# Reshaping a minibinder against a DUF5606 domain

We began with an 87-residue minibinder that met its target through its second helix, its third helix and the loop between them. The target was a DUF5606 domain-containing protein from a Chitinophagaceae bacterium.

Target sequence: MEYSQLVAVSGLSGLFELMSSKADGGIVRSLEDQSTRFVSTRVHQFSHLESIEVYTIRENVNLVEVFKAMEKATLPLPAEKDATAIRTYFKSVFPDMDFERVYDSDRKKMIKWFSQLKKANIELKLSEQE

Starting binder: QLSNYLIRFIFPPSKGLPKNIKELEKMMDKAAKQGFSALLSPEDARKARKIFRKASKKVYDFIKKNGKSDEGFEEFLKEIIEFLKEN

Predicted complex (target, then binder):
């Protein structure tokens, strides 16, 4: 599966693969446990992963650039619940991050999502569909 | 329409338009962290991403030039909205 097929769902943990969509929602498959479910747009916001951006001390960058930096760094991931360790981790791995505009909750998601991407062997690239 | 989508995405009708640069910055932050609707086609999502990045740069440049002062904010907001409508 491709990075471009992944979605984030508000209120739900982890990443999902978009299987099909229509005007009122979509069927998604969890990367965590492979379960499928319908997500309604009346209850959830679900978003293209490849459209999410991260603010830096300069211009914002695509989230994929943060994940690429994490992959290159080869440092062990901190525990998802340890906000201090996560902040220290990102200060080492992606120091340009704007730590005031990017919240602890955002960084915790990045840790979990990166772990799932690596477990699923997802190539870290944006689509350039013609 | 993609321009209409972007305006509503950044400035949801339920919240209205931002009243100052701090509020605008928060709305841009929320939009960036949320990402575009998965119901948007991949092609439209890629186009929206490029437009959003340009809008984000305009906000960054305004703050860099003026600090978080609200001098000229209303004219700048009109400029941002006009930019989004034209792309």
């Amino acid at each position: 599966m491709e990075y471009s097929q992944l979605v984030a769902v508000s209120g739900l943990s982890g990443l999902f693969e978009l299987m099909s969509s229509k005007a009122d929602g979509g069927i998604v498959r969890s990367l965590e446990d492979q379960s499928t479910r319908f997500v309604s747009t009346r209850v959830h916001q679900f978003s293209h992963l490849e459209s999410i951006e991260v603010y830096t001390i300069r211009e914002n960058v695509n989230l994929v650039e943060v994940f690429k930096a994490m992959e290159k760094a080869t440092l062990p991931l901190p525990a998802e619940k340890d906000a201090t360790a996560i902040r220290t981790y990102f200060k080492s791995v992606f120091p340009d991050m704007d730590f005031e505009r990017v919240y602890d909750s955002d960084r915790k998601k990045m840790i979990k999502w990166f772990s799932q991407l690596k477990k699923a062997n997802i190539e870290l690239k944006l689509s350039e569909q013609e | 329409q993609l321009s209409n989508y972007l305006i509503r995405f950044i400035f949801p009708p339920s919240k209205g338009l931002p009243k100052n640069i701090k509020e605008l910055e928060k709305m841009m932050d929320k939009a960036a962290k949320q990402g575009f609707s998965a119901l948007l086609s991949p092609e439209d999502a890629r186009k929206a991403r490029k437009i959003f990045r340009k809008a984000s740069k305009k906000v960054y440049d305004f703050i860099k030039k003026n600090g978080k002062s609200d001098e000229g904010f209303e004219e700048f907001l009109k400029e941002i909205i006009e930019f989004l409508k034209e792309n």

The binder's loop ran along target F46, S47 and H48, making backbone hydrogen bonds. Helix 2 lay against target Y55 and formed salt bridges to R101 and D106. Helix 3 reached target E53 and E59, along with the tail around S127.

All structures were computed, and each outcome came from comparing modelled interfaces, with nothing measured. Every mutant was built on the best design so far, which we called the reference, and judged against it.

## G35Q/R49F

Our first mutant, G35Q/R49F, was predicted to bind far worse. Binder G35 had made a backbone hydrogen bond to target S47, while R49 in helix 3 had brushed target E50. The model could not place the mutant with confidence, so crowding in the loop and the loss of a useful charge were only possible explanations.

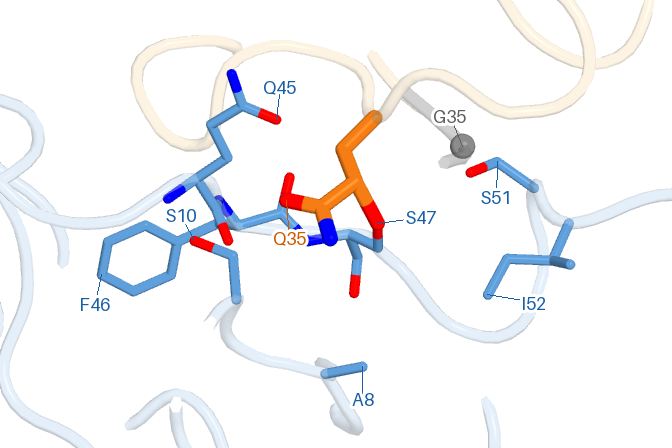
G35Q near target Q45, S47 and S51, with the old side chain in gray, the new one in orange and target residues in blue. Here and below, any dashes link polar atoms that lie close in one sampled model; only those that persist from model to model count as bonds in the text.

## F36D/R49Y

With F36D/R49Y, predicted binding was greatly reduced. Binder F36 had rested on target S51 and bonded through its backbone to H48 and S51. No reliable arrangement emerged. Aspartate may have been a poor substitute for that hydrophobic ring, but R49 changed too.

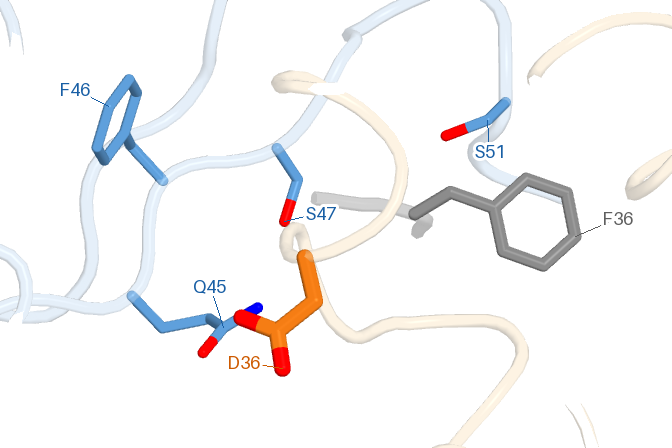
F36D overlaid on the reference pose, beside target F46, S47 and S51.

## D29E/L39F/R53K

D29E/L39F/R53K was a better predicted binder and became the reference. In the binder's loop, L39 had touched target A23 and F46, whereas the larger phenylalanine reached L18, S21, T41 and F46. An aromatic ring plausibly covered this partly hydrophobic patch more fully.

Binder E29 stayed against target Y55 and R101, gaining a backbone hydrogen bond to the former but losing the salt bridge to the latter. Binder K53 gave up arginine's bonds to target E53 and N60. We could credit only the three changes together.

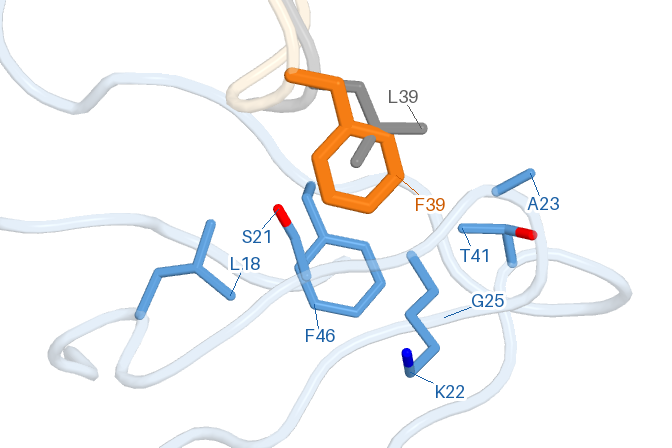
L39F among target L18, S21, A23, T41 and F46.

## E25Y/R49W

E25Y/R49W was much less likely to bind, by the model. In the new reference, binder E25 had paired with target R101, and binder R49 with target E50. Neutral aromatic rings could preserve neither salt bridge, which may have mattered, though the mutant's position was too uncertain to show new contacts.

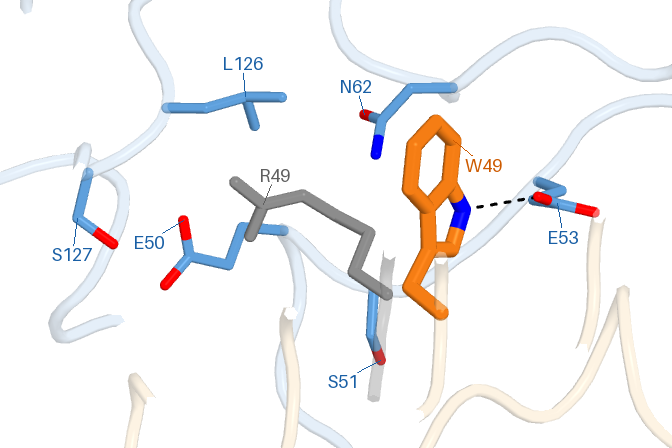
R49W near target E50, N62, L126 and S127.

## L40I/R46H

L40I/R46H was expected to hurt considerably. Binder I40 retained the backbone hydrogen bond to target H48. In helix 3, R46 had lain against target S127 and Q129, while the shorter histidine reached only Q129. That small difference did not readily explain so large a drop.

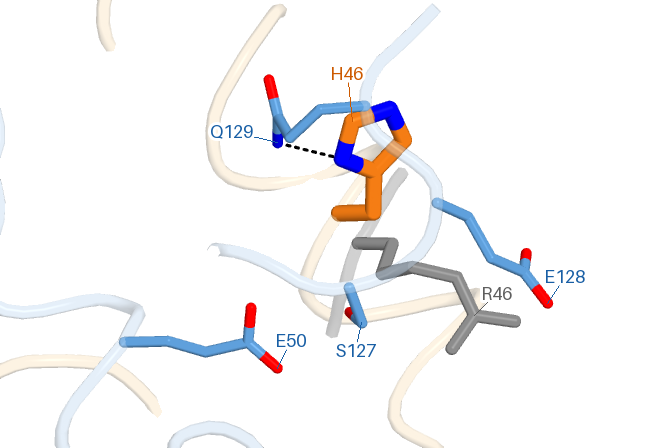
R46H beside target S127, E128 and Q129.

## E25W/E29R

For E25W/E29R, predicted binding was greatly improved, and both helix 2 changes entered the reference. Binder position 25 traded its salt bridge with target R101 for tryptophan packing against E59.

At binder position 29, glutamate had contacted target Y55 and R101. Arginine lay along Y55 and N60, hydrogen bonding to N60 and to the backbones of T56 and R58. Its long reach and multiple donors seemed well suited to this target loop, despite the like charge of R101 nearby. Farther off, binder R49 gained a bond to the backbone of target S127. Neither change was tested alone.

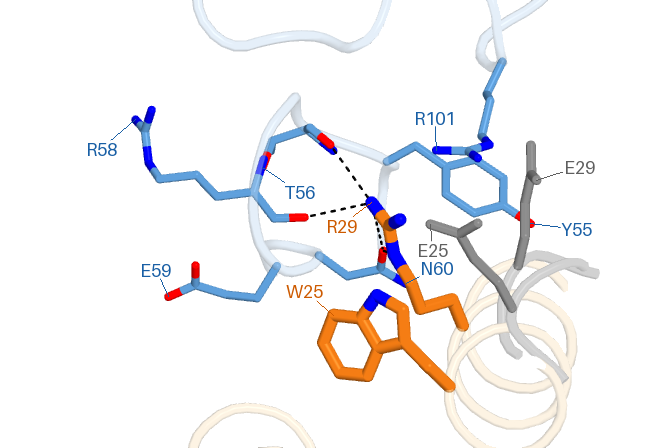
E25W and E29R with target Y55, T56, R58, E59, N60 and R101.

## S41E/R49L/F52L

S41E/R49L/F52L made a far poorer predicted binder, with no dependable placement. Binder S41 and F52 had only grazed the target, but R49 had paired with target E50, leaned on L126 and bonded to S127. Leucine could supply neither polar interaction, making it a reasonable suspect.

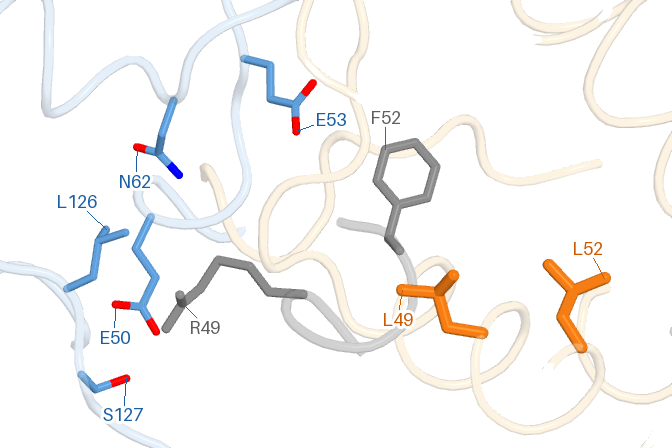
R49L and F52L overlaid on the reference pose, near target E50, E53, L126 and S127.

## R49L/K50N/F52M

R49L/K50N/F52M was also predicted to bind much worse. Here we could inspect binder L49: it touched target E50 and S51, without arginine's salt bridge or bond to the tail. Binder N50 scarcely reached target Q129, where lysine had packed, and M52 made no lasting contact. Helix 3 appeared to have loosened its hold on the tail.

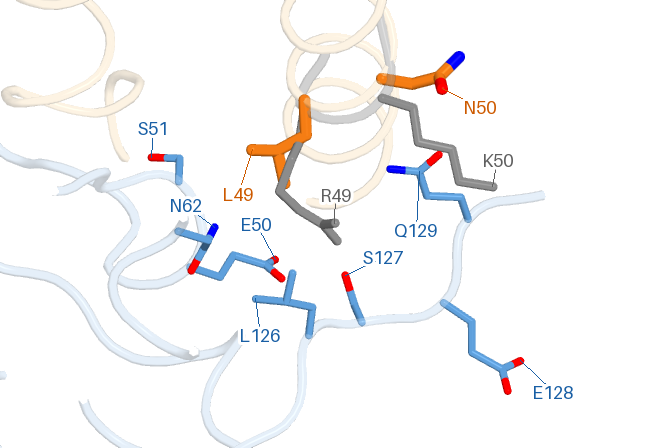
R49L and K50N facing target E50, S51, S127 and Q129.

## R29P/A38R/K50R

R29P/A38R/K50R sharply reduced predicted binding, leaving the pose unresolved. Proline lacked the donors that binder R29 had offered target T56, R58 and N60, and it tends to disrupt helices. Binder A38 had nestled against target V7, F46 and S47, where arginine might not fit. K50R, near target Q129, was chemically milder.

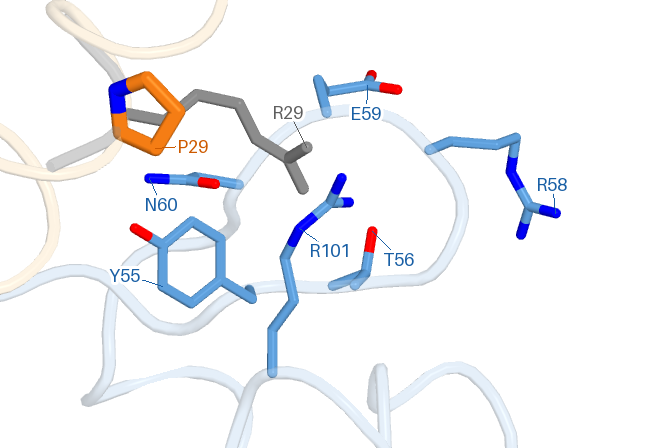
R29P overlaid on the reference pose, beside target Y55, T56, R58 and N60.

## G35L/S37V/L40E

The loop mutant G35L/S37V/L40E was far less likely to bind, according to the model. Binder G35 and S37 had skimmed the target strand around S47, and the L40 backbone had bonded to target H48. Added bulk and charge may have distorted the loop, but we had no trustworthy structure to check.

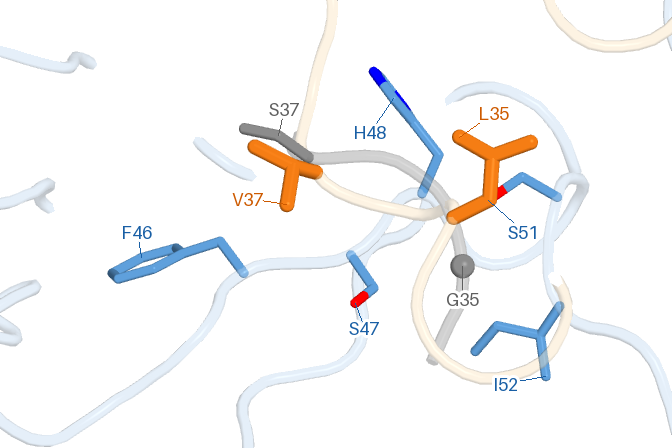
G35L and S37V overlaid on the reference pose, along target F46, S47, H48 and S51.

## R29T/K47P

With R29T/K47P, the design was predicted to bind far worse. Binder T29 kept contact with target Y55 but lost the bonds to T56, R58 and N60, and binder W25 shifted from target E59 to R101. Threonine was probably too short. Binder position 47 had no stable contact before or after, although proline could have disturbed helix 3.

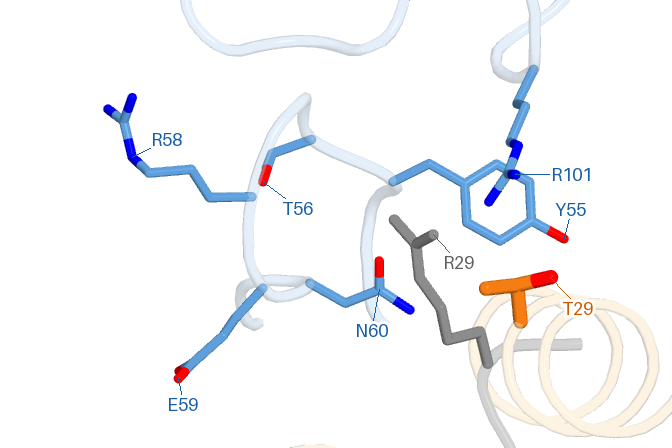
R29T near target Y55, T56, R58, N60 and R101.

## F39A/L40D/Y60L

F39A/L40D/Y60L was expected to hurt badly, and its placement was uncertain. Alanine removed the binder ring that had covered target L18, T41 and F46, a plausible cost. The other changes put a charge where binder L40 had bonded to target H48 and removed the tyrosine resting on target E59.

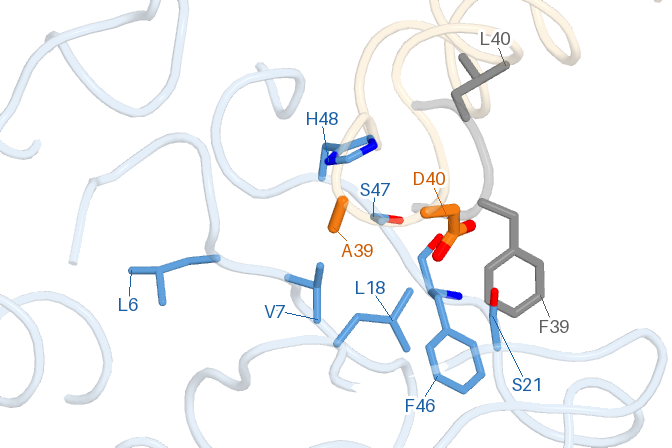
F39A and L40D overlaid on the reference pose, by target L18, S21, F46 and H48.

## Q34D/G35T/K50G

Q34D/G35T/K50G gave a much poorer predicted binder. Binder Q34 had bonded through its backbone to target S47, with G35 alongside, and binder K50 had touched target Q129. Without a credible pose, we could only suppose that threonine strained the turn or glycine weakened helix 3.

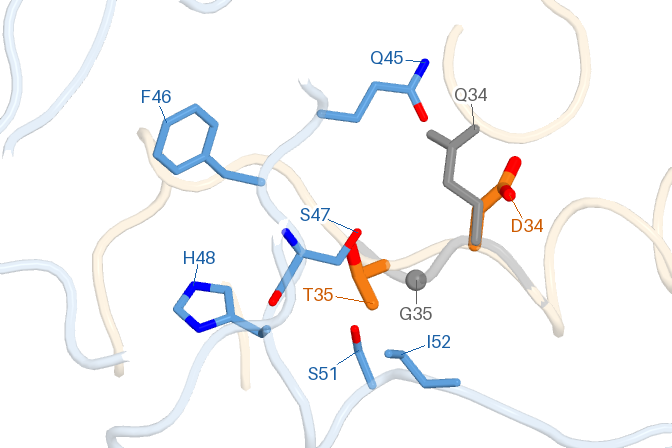
Q34D and G35T overlaid on the reference pose, near target Q45, S47 and S51.

## R46H/R49H/F52Y

After R46H/R49H/F52Y, predicted binding was steeply reduced, and the model settled on no clear arrangement. Both binder arginines had hydrogen bonded to the backbone of the target's tail, while F52 had hardly met target E53. Histidine, shorter and mostly neutral, probably could not reproduce those bonds or the pairing with target E50.

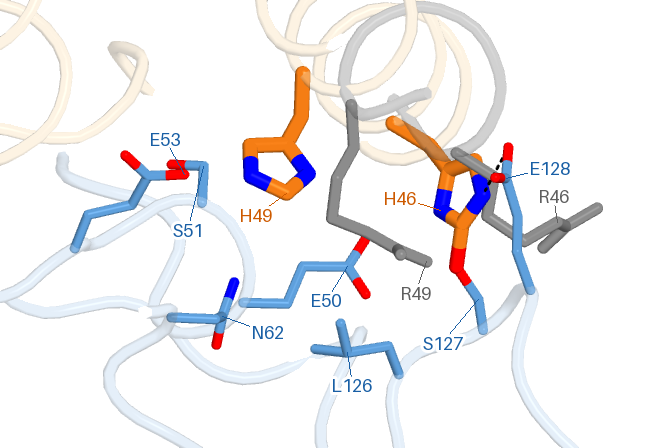
R46H and R49H with target E50, L126, S127 and E128.

## K30L/F36L/R46E

K30L/F36L/R46E was much less likely to bind in the model. Binder L30 brushed target Y55 as lysine had, and L36 preserved phenylalanine's contacts with target H48 and S51. Binder E46, however, touched target Q129 in place of S127 and E128, and binder R29 and R49 each lost a hydrogen bond. Reversing a charge beside the acidic tail may have contributed.

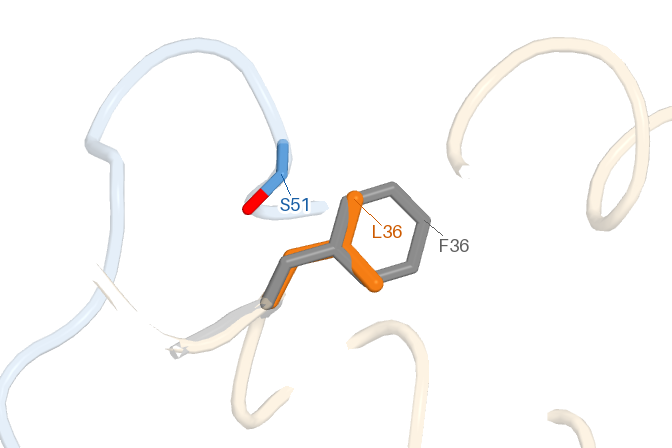
F36L beside target S51.

## K33D/Q34L/S41E

K33D/Q34L/S41E was predicted to bind far worse, with no convincing pose. Binder K33 had lain on target Y55 and paired with D106, so aspartate could have turned attraction into repulsion. We could not separate that from the changes at binder Q34 and S41, beside target S47 and H48.

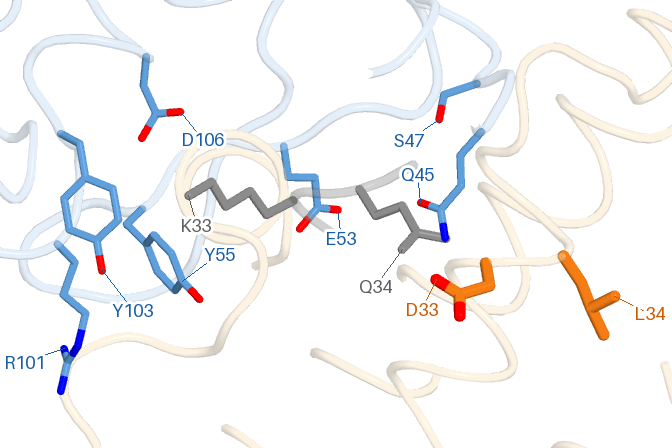
K33D and Q34L overlaid on the reference pose, near target S47, Y55 and D106.

## R29E/Q34Y/R46K

R29E/Q34Y/R46K was expected to hurt severely. Restoring glutamate at binder position 29 removed the donors facing the target backbone at T56 and R58. Tyrosine added bulk near target S47, and lysine replaced the arginine bonded to target E128. The new contacts could not be modelled reliably.

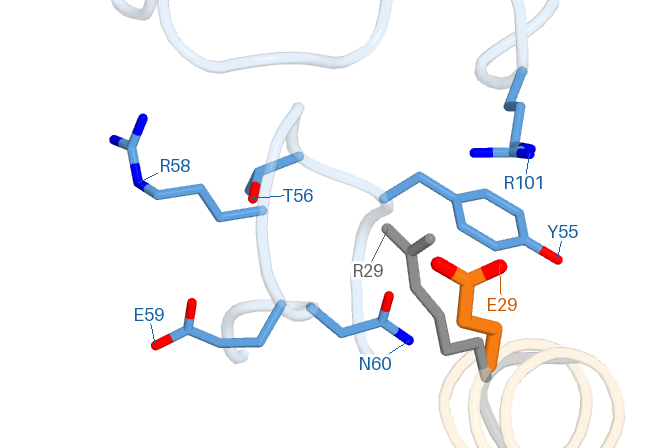
R29E overlaid on the reference pose, facing target Y55, T56, R58 and N60.

## R29K/G35A/K50N

R29K/G35A/K50N was a far poorer predicted binder and could not be positioned confidently. Lysine kept binder R29's charge but lacked its branched head, which perhaps mattered for bridging target T56, R58 and N60. The added methyl near target S47 or the shorter side chain near Q129 could also have been responsible.

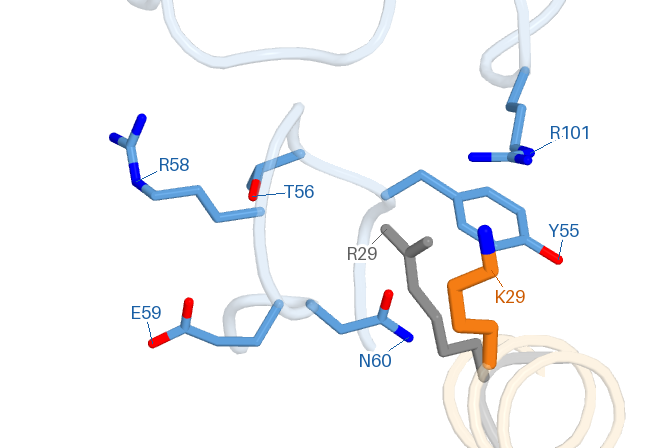
R29K overlaid on the reference pose, alongside target Y55, T56, R58 and N60.

## E25W/D29R/L39F/R53K: the final design

The best design came from D29E/L39F/R53K followed by E25W/E29R, and it was predicted to bind far better than the start, with a confidently modelled interface.

Final binder: QLSNYLIRFIFPPSKGLPKNIKELWKMMRKAAKQGFSAFLSPEDARKARKIFKKASKKVYDFIKKNGKSDEGFEEFLKEIIEFLKEN

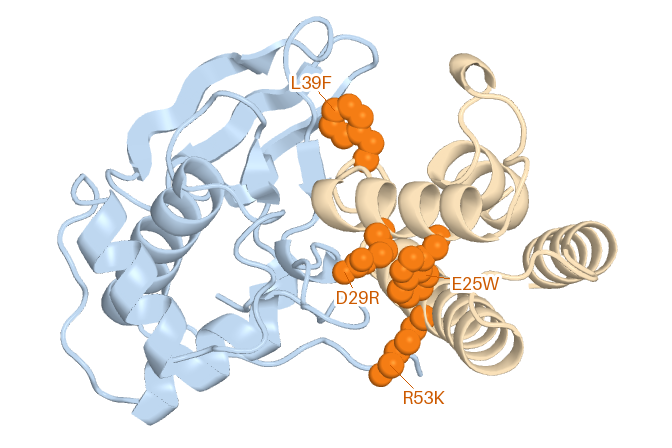
The whole final complex, with the target in pale blue, the binder in pale orange and the side chains of E25W, D29R, L39F and R53K as orange spheres.

So what did this target want? In helix 2, the predictions favored W25 together with R29, placing an aromatic ring against target E59 and a long hydrogen bond donor along the loop from Y55 to N60. Binder K33 supplied a positive partner for target D106.

In the binder's loop, they favored an aromatic F39 against the patch around target L18 and F46, with small residues at binder positions 35 and 38. Binder Q34, F36, A38 and L40 bonded through their backbones to the target strand, suggesting that loop shape mattered. In helix 3, they favored arginines at 46 and 49, reaching the target's tail and E50.

Because changes always came in groups, these preferences remained inferences. Still, the predictions argued against enlarging binder G35 or A38, adding acidic residues to the loop, putting proline in the helices, or replacing R29, R46 or R49, since every mutant that did so was a much poorer predicted binder.